# Reshaping a nanobody against ribosomal silencing factor RsfS

A tryptophan on a strand of the target, ribosomal silencing factor RsfS, lies among aromatic and aliphatic side chains from nearby strands, helices and loops. A nanobody is modelled against this patch.

Target sequence: MEVVEIAKIAQQALEDKMGEDIKVLDLKGISNIADYFVIASGNNVNHLRAMADEVEQKLFKVGVKLHHSEGYSVATWILLDFGNILVHLFNKEQREFYSLDHLWGDAKNV

Starting nanobody: QVQLQESGGGLVQAGGSLRLSCAASGSISSLAYMGWYRQAPGKQREFVAISLDGLTNYAGSVKGRFTISRDNAKNTVYLQMNSLEPEDTAVYYCNVFTPEGDYWGQGTQVTVSA

Computed backbone of the complex, before any changes:
């Protein structure tokens, strides 16, 4: 399974949980952090956790295991590390306040 | 728990330069947003610069004059401020945003005289 296809499954999981402002960003040639970021906003702690759970569950069903996660308890920024793909789930207000979308302005949205 | 200590503020004449430092204590996620914000008297706190693992972004008013940099070994973020203008006068705040929390420093005063 291609890495971009895995990112698209994560995108669909976020859409199914009503994630907002969902982006799949190609970072190859821009950063060594990962090949793709999958980014979404949620309205509250329970929403962010539900999105994180759905992403992990859908990726597990296709043989993609979660390597590492951070921030599930605090849930203002939940980071899911799947290796070549990082999923970033932000509280909507924090994403807007920090202008995080502009940091990735040169990355292609796929 | 992360604690932030800013330094490097002061009084400088227009056209001058300052370098702000922000040292973080405690354990920080390897993937953290580190940045600078400022607040002038009577105004809202505003974005200045942000960094994540070598990626950077700047407010339009400071782009080309200010440079954010990061020393991960020291858990320190810097703001090099060149070509300072009186309108840059503000309290400058360091911010660290991680999956585990959102942390702010106490601020450092920068005053730019005409």
């Amino acid at each position: 399974m291609e890495v971009v296809e895995i990112a698209k499954i994560a995108q669909q999981a976020l859409e199914d949980k009503m994630g907002e402002d969902i982006k799949v960003l190609d970072l190859k040639g821009i950063s060594n952090i990962a090949d793709y970021f999958v980014i979404a906003s949620g309205n509250n702690v329970n929403h962010l956790r539900a999105m994180a759970d759905e992403v992990e569950q859908k990726l597990f069903k296709v043989g993609v295991k979660l390597h590492h996660s951070e921030g599930y308890s605090v849930a203002t920024w939940i980071l899911l590390d799947f290796g070549n793909i990082l999923v970033h789930l932000f509280n909507k207000e924090q994403r807007e306040f920090y202008s995080l979308d502009h940091l990735w302005g040169d990355a292609k949205n796929v | 728990q992360v604690q932030l200590q800013e330094s490097g503020g002061g009084l400088v004449q227009a056209g001058g330069s300052l370098r702000l430092s922000c040292a973080a204590s405690g354990s920080i996620s390897s993937l953290a947003y580190m940045g600078w914000y400022r607040q002038a008297p009577g105004k809202q706190r505003e974005f200045v610069a942000i960094s994540l693992d070598g990626l950077t972004n700047y407010a339009g008013s400071v782009k080309g004059r200010f440079t954010i940099s990061r020393d991960n070994a020291k858990n320190t973020v810097y703001l090099q401020m060149n070509s300072l203008e009186p309108e840059d006068t503000a309290v400058y705040y360091c911010n660290v945003f991680t999956p585990e929390g959102d942390y702010w420093g106490q601020g450092t005063q920068v005053t730019v005289s005409a």

Nothing here is measured: all structures are computed, and every statement about binding comes from a prediction. Numbering runs sequentially along each chain, with no antibody scheme. Each step modifies the parent sequence, the best design so far.

## Step 1: phenylalanine in place of Asp53

The binder's Asp53, in CDR2, rests against target Ile33. Is the phenylalanine variant predicted to bind worse than the parent sequence?

Result: Yes, worse. The ring touches target Ile33, Phe37 and His88, and its backbone hydrogen-bonds to target Ser31. These added contacts do not explain the decline. Asp53 stays.

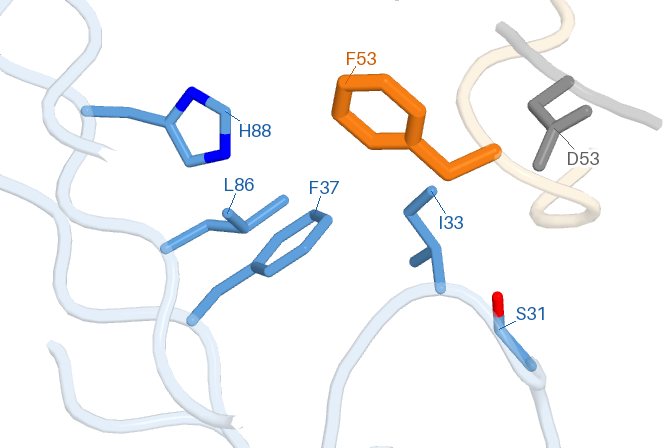
Phenylalanine (orange) in place of Asp53 (gray), with target residues including Ser31, Ile33, Phe37 and His88 in blue. Throughout, dashed lines are the polar contacts of just the one model drawn; the text counts only contacts that most of the models share.

## Step 2: arginine in place of Tyr33

In CDR1, the binder's Tyr33 packs against target Trp77, Phe90, Leu100 and Leu103. Is arginine likely to hurt the interaction?

Result: Yes, it likely hurts badly. Arginine only grazes target Trp77, and new contacts from binder Asp53 and Leu55 do not compensate. A charged chain probably suits this hydrophobic cluster poorly. Tyr33 stays.

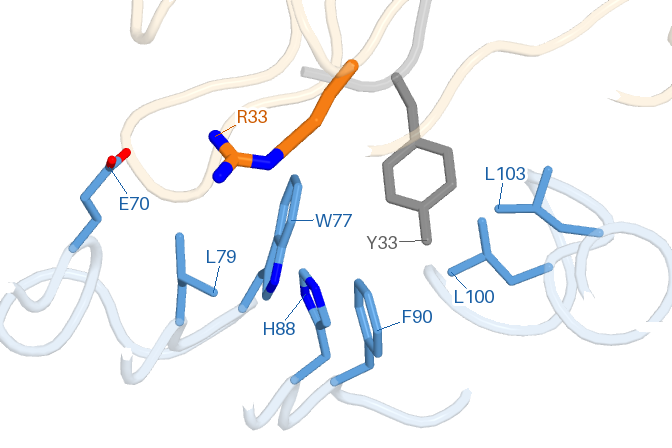
Arginine in place of Tyr33, with target Trp77, Phe90, Leu100 and Leu103.

## Step 3: methionine in place of Leu31

The binder's Leu31, in CDR1, lies against target Ile33, Trp77 and Leu79. If built, would the methionine variant be expected to beat the parent sequence?

Result: Probably not; they would be even. Methionine keeps all three partners and adds target His88, while binder Leu55 meets target Ile30. Either nonpolar chain seems adequate, and Leu31 remains.

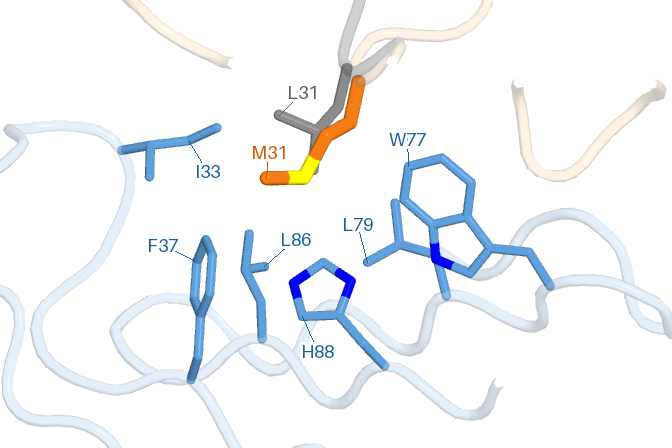
Methionine in place of Leu31, with target Ile33, Trp77, Leu79 and His88.

## Step 4: histidine in place of Pro99

The binder's Pro99, in CDR3, sits against target Glu70 and Trp77. Does histidine damage the modelled interface?

Result: Yes, binding likely suffers greatly. The variant cannot be placed reliably, so its contacts are unknown. Proline's compact ring may both brace the loop and fit against the tryptophan. It stays.

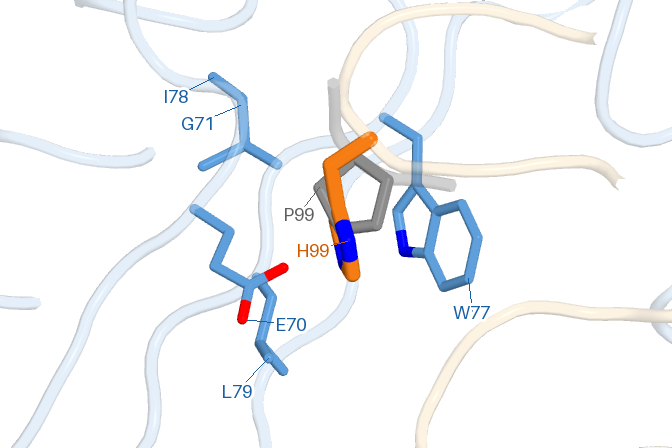
Histidine in place of Pro99, with target Glu70, Trp77 and Leu79.

## Step 5: asparagine in place of Glu100

The binder's Glu100, in CDR3, hydrogen-bonds to the backbone of target Gly71 but lies near the like charge of target Glu70. Does the asparagine variant lose or gain predicted affinity?

Result: Neither. Asparagine just brushes target Glu70, Gly71 and Val74. Relief from repulsion may offset the lost hydrogen bond. Glu100 is kept.

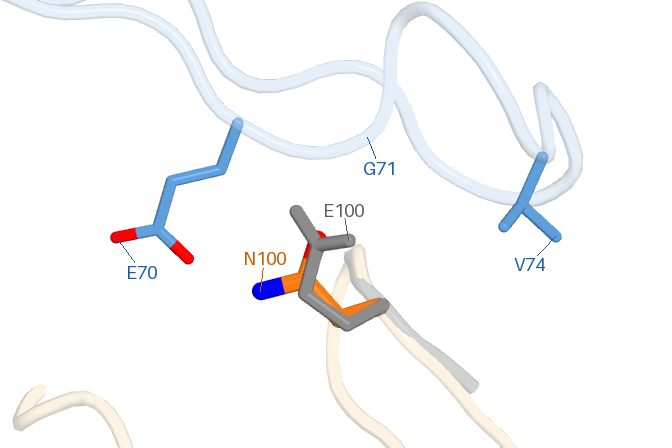
Asparagine in place of Glu100, with target Glu70, Gly71 and Val74.

## Step 6: lysine in place of Leu31, tyrosine in place of Phe97

Binder Leu31 covers target Ile33, Trp77 and Leu79. Binder Phe97, in CDR3, contacts target Trp77, Phe90, Gln94, Tyr98 and Leu100. Is this variant predicted to bind worse than the parent sequence?

Result: Yes, worse. Lysine retains only target Leu79, and tyrosine loses target Gln94 and Leu100. Both bring polar groups to largely nonpolar surfaces, so either could be responsible. Neither is kept.

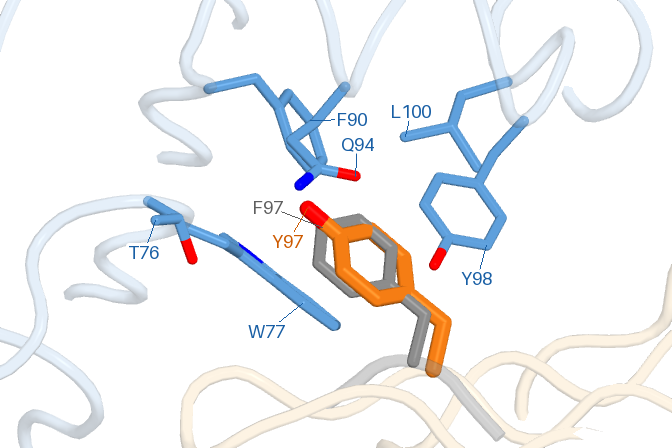
Tyrosine in place of Phe97, with target Trp77, Phe90, Gln94, Tyr98 and Leu100.

## Step 7: tryptophan in place of Tyr33, isoleucine in place of Leu52

Binder Tyr33 occupies the cluster of target Trp77, Phe90, Leu100 and Leu103, and binder Leu52, in CDR2, also touches Leu103. Are these replacements likely to hurt the interaction?

Result: Yes, the predicted loss is large. Tryptophan keeps tyrosine's partners and adds target Trp104, while isoleucine leaves target Leu103 and skims Ile33. Binder Glu100 no longer lies close to target Glu70. The bigger ring may crowd the site, or isoleucine may fit poorly; the pair cannot be separated. Both are dropped.

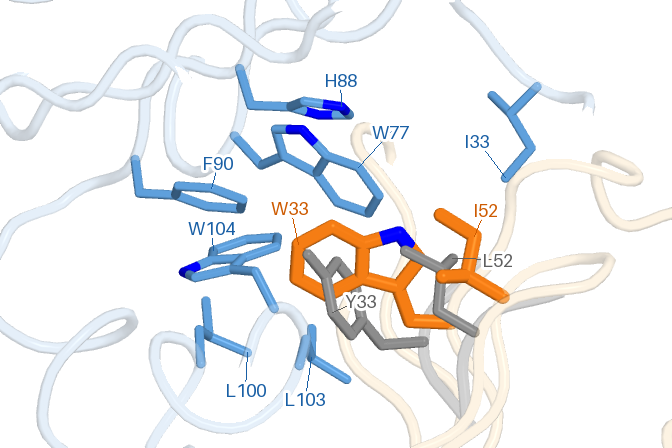
Tryptophan in place of Tyr33 and isoleucine in place of Leu52, with target Ile33, Trp77, Phe90, Leu103 and Trp104.

## Step 8: arginine in place of Phe97

Binder Phe97 sits among target Trp77, Phe90, Gln94, Tyr98 and Leu100. Would the arginine variant be expected to beat the parent sequence?

Result: Probably not; it would fall far short. No dependable placement emerges. Burying a charge among these rings is plausibly costly, and Phe97 stays.

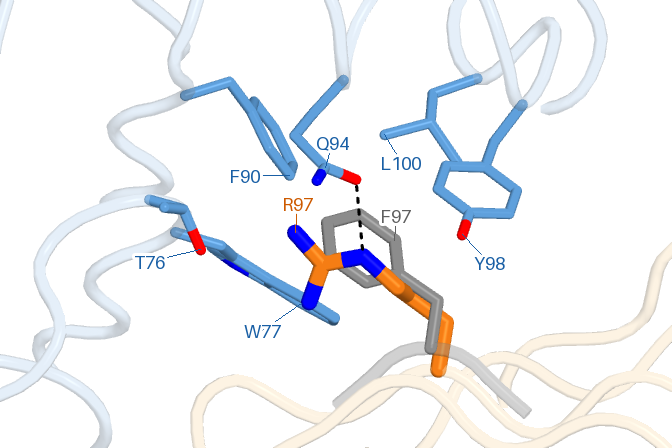
Arginine in place of Phe97, with target Trp77, Phe90, Tyr98 and Leu100.

## Step 9: glutamine in place of Asp102

The binder's Asp102, in CDR3, leans on target Tyr98 and hydrogen-bonds to it. Does glutamine damage the modelled interface?

Result: No, binding likely holds. The amide makes the same contacts, suggesting that this hydrogen bond does not require a charge. The parent sequence is unchanged.

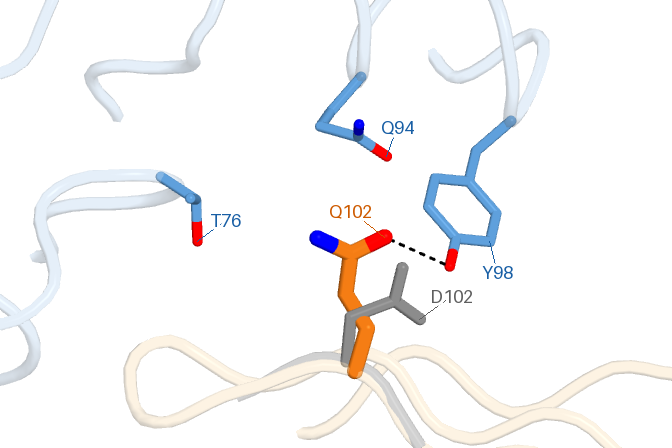
Glutamine in place of Asp102, with target Thr76, Gln94 and Tyr98.

## Step 10: asparagine in place of Ser29

The binder's Ser29, in CDR1, makes only glancing contact with target Glu70. Does the asparagine variant lose or gain predicted affinity?

Result: Neither. Asparagine finds no lasting partner, as might be expected at the rim of the interface. It is not adopted.

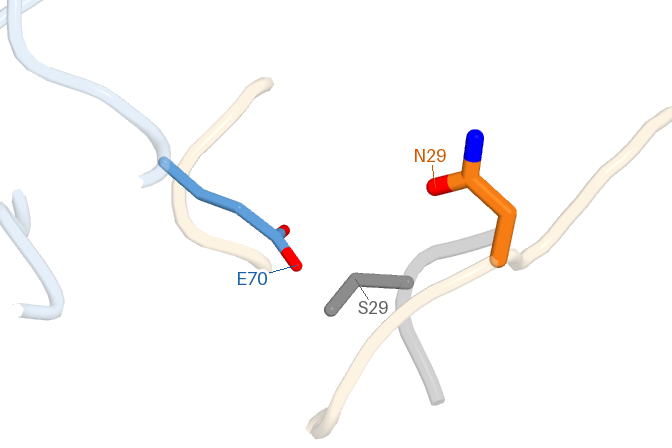
Asparagine in place of Ser29, with target Glu70.

## Step 11: serine in place of Ala32

The binder's Ala32, in CDR1, scarcely reaches target Trp77. Is the serine variant predicted to bind worse than the parent sequence?

Result: No, they are comparable. Serine makes no consistent target contact, and there was probably little to lose. Ala32 remains.

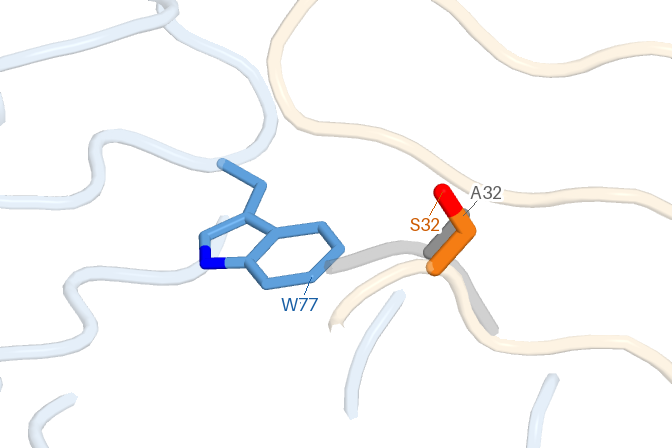
Serine in place of Ala32, with target Trp77.

## Step 12: leucine in place of Ser29, glutamate in place of Asp102

Binder Ser29 grazes target Glu70, and binder Asp102 hydrogen-bonds to target Tyr98. Are these replacements likely to hurt the interaction?

Result: No, they are predicted to help. Leucine has no stable partner, while glutamate packs against and hydrogen-bonds to both target Gln94 and Tyr98. Glutamine is as long but did not engage Gln94, so reach and charge may matter together. This step alone cannot divide the credit, and both replacements enter the parent sequence.

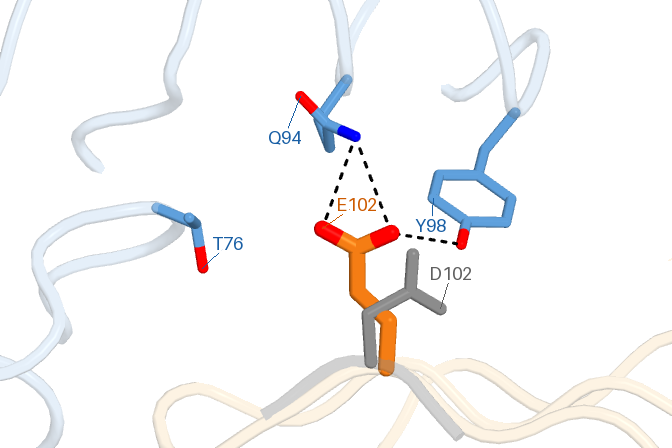
Glutamate in place of Asp102, with target Thr76, Gln94 and Tyr98.

## Step 13: isoleucine in place of Leu55

The binder's Leu55, in CDR2, now touches target Ser31 and Leu103. Would the isoleucine variant be expected to beat the parent sequence?

Result: Probably not; they would be level. Isoleucine keeps target Leu103 and trades Ser31 for Ile30, while binder Asp53 gains a hydrogen bond to target Ser31. Either branched shape appears to fit. Leu55 stays.

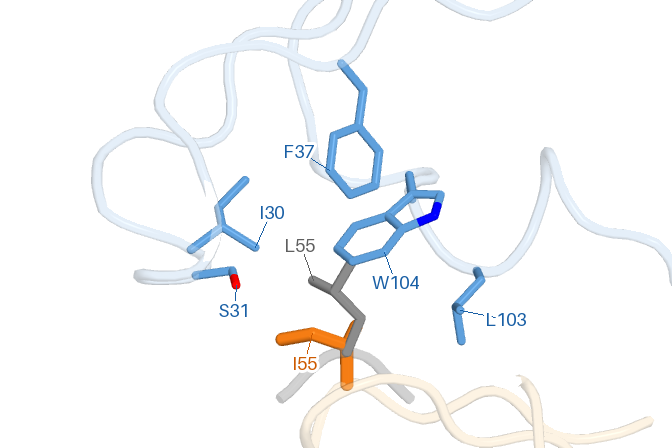
Isoleucine in place of Leu55, with target Ile30, Ser31 and Leu103.

## Step 14: phenylalanine in place of Tyr33

In the current parent sequence, Tyr33 contacts target Trp77, Phe90, Leu100, Leu103 and Trp104. Does phenylalanine damage the modelled interface?

Result: No, it likely benefits binding. The ring keeps every partner, and binder Asp53 gains a hydrogen bond to target Ser31. Removing the hydroxyl probably avoids burying a polar group, consistent with arginine's poor showing here. Phe33 is carried forward.

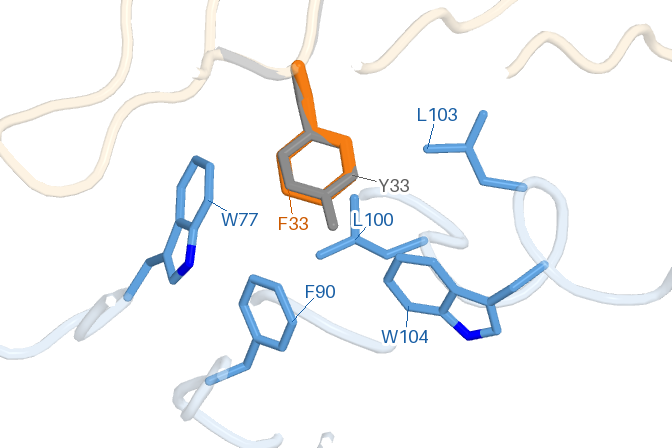
Phenylalanine in place of Tyr33, with target Trp77, Phe90, Leu100, Leu103 and Trp104.

## Step 15: tyrosine in place of Ser30, asparagine in place of Pro99

Binder Ser30, in CDR1, hydrogen-bonds to target Glu70, and binder Pro99 rests on target Glu70 and Trp77. Does this variant lose or gain predicted affinity?

Result: It loses affinity in the model. Tyrosine bonds to target Asp81 instead. Asparagine keeps proline's partners and adds a hydrogen bond to the backbone of target Trp77, while binder Trp104 loses target Phe97. A looser CDR3 or the lost Glu70 bond could be the cause. Neither replacement is kept.

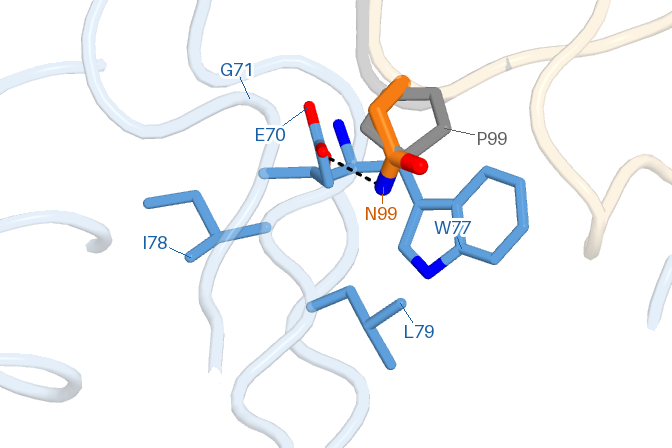
Asparagine in place of Pro99, with target Glu70, Gly71 and Trp77.

## Step 16: aspartate in place of Asn57

The binder's Asn57, in CDR2, lies against target His102. Is the aspartate variant predicted to bind worse than the parent sequence?

Result: No, it is better. Aspartate hydrogen-bonds to target His102 and also touches Leu103. Binder Tyr37 gains contact with target Phe97, and binder Leu55 with target Trp104. A carboxylate is probably the stronger acceptor for the histidine. Asp57 joins the parent sequence.

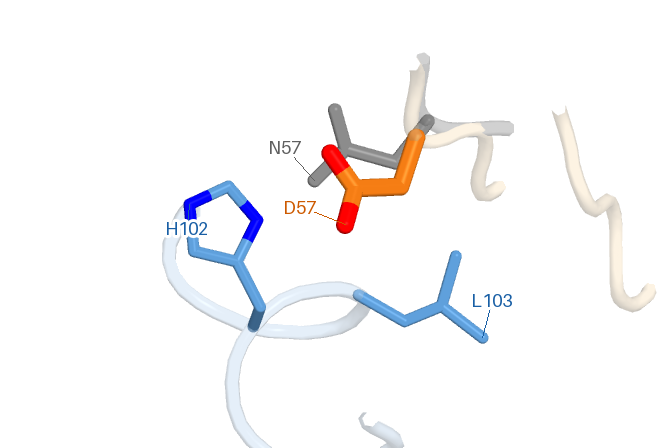
Aspartate in place of Asn57, with target His102 and Leu103.

## Step 17: serine in place of Leu29

Binder Leu29 has no persistent target contact. Is restoring serine likely to hurt the interaction?

Result: No, it probably stays the same. Serine brushes target Glu70, and binder Asp53 loses its contacts with target Ser31 and Asn32. Leucine thus seems dispensable, pointing to Glu102 as the source of the gain in step 12. The parent sequence keeps Leu29.

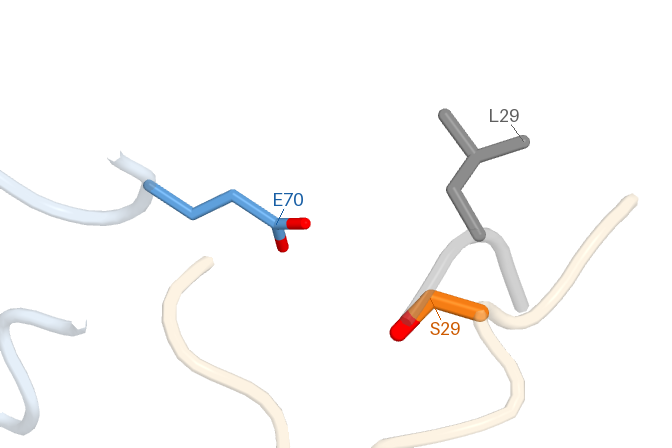
Serine in place of Leu29, with target Glu70.

## Step 18: serine in place of Leu29, phenylalanine in place of Leu52

Binder Leu29 has no regular partner, and binder Leu52 only skims target Phe37, Trp77, Leu103 and Trp104. Would this variant be expected to beat the parent sequence?

Result: Probably not; they would be even. Serine hydrogen-bonds to target Glu70, and phenylalanine packs against target Ile33, Phe37, Trp77 and Trp104. However, binder Ile50 loses target Tyr98, and binder Leu55 loses target Trp104. Gains and losses may cancel. Neither replacement is adopted.

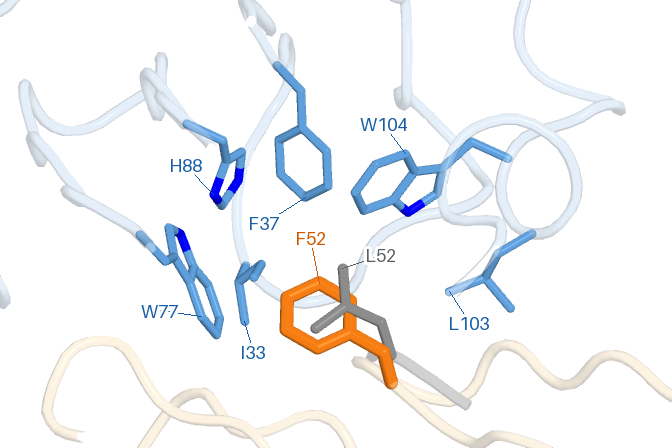
Phenylalanine in place of Leu52, with target Ile33, Phe37, Trp77 and Trp104.

## The resulting design

The best design comes from step 16 and differs from the start by Leu29, Phe33, Asp57 and Glu102. It is predicted to bind far better than the starting nanobody, with a confidently modelled interface.

Final nanobody: QVQLQESGGGLVQAGGSLRLSCAASGSILSLAFMGWYRQAPGKQREFVAISLDGLTDYAGSVKGRFTISRDNAKNTVYLQMNSLEPEDTAVYYCNVFTPEGEYWGQGTQVTVSA

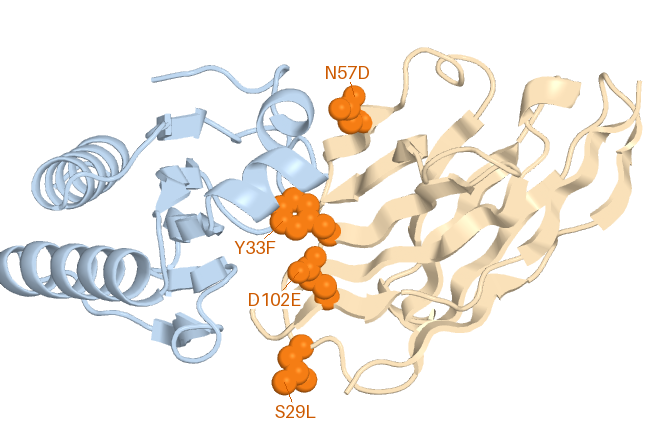
The whole final complex, with the target pale blue, the binder pale orange and side chains that differ from the start as orange spheres.

## What this target wants from a binder

The predictions favor a nonpolar core around target Trp77 and Phe90. Phenylalanine is preferred at binder positions 33 and 97, with leucine or methionine at 31 and proline at 99.

Around that core, they favor acidic side chains placed to accept hydrogen bonds: binder Asp57 for target His102, and binder Glu102 for target Gln94 and Tyr98. Binder Asp53 is also worth keeping beside the target's Ser31 loop. Binder positions 29, 32, 55 and 100 tolerate the replacements tried without a predicted gain.

The models argue against arginine at binder position 33 or 97, histidine at 99 and phenylalanine at 53. Lysine at 31, tyrosine at 30 or 97, tryptophan at 33, isoleucine at 52 and asparagine at 99 deserve caution, although each was tried only in a pair. Extra contacts alone do not ensure better predicted binding; matching each side chain's polarity and shape to its surroundings appears to matter more.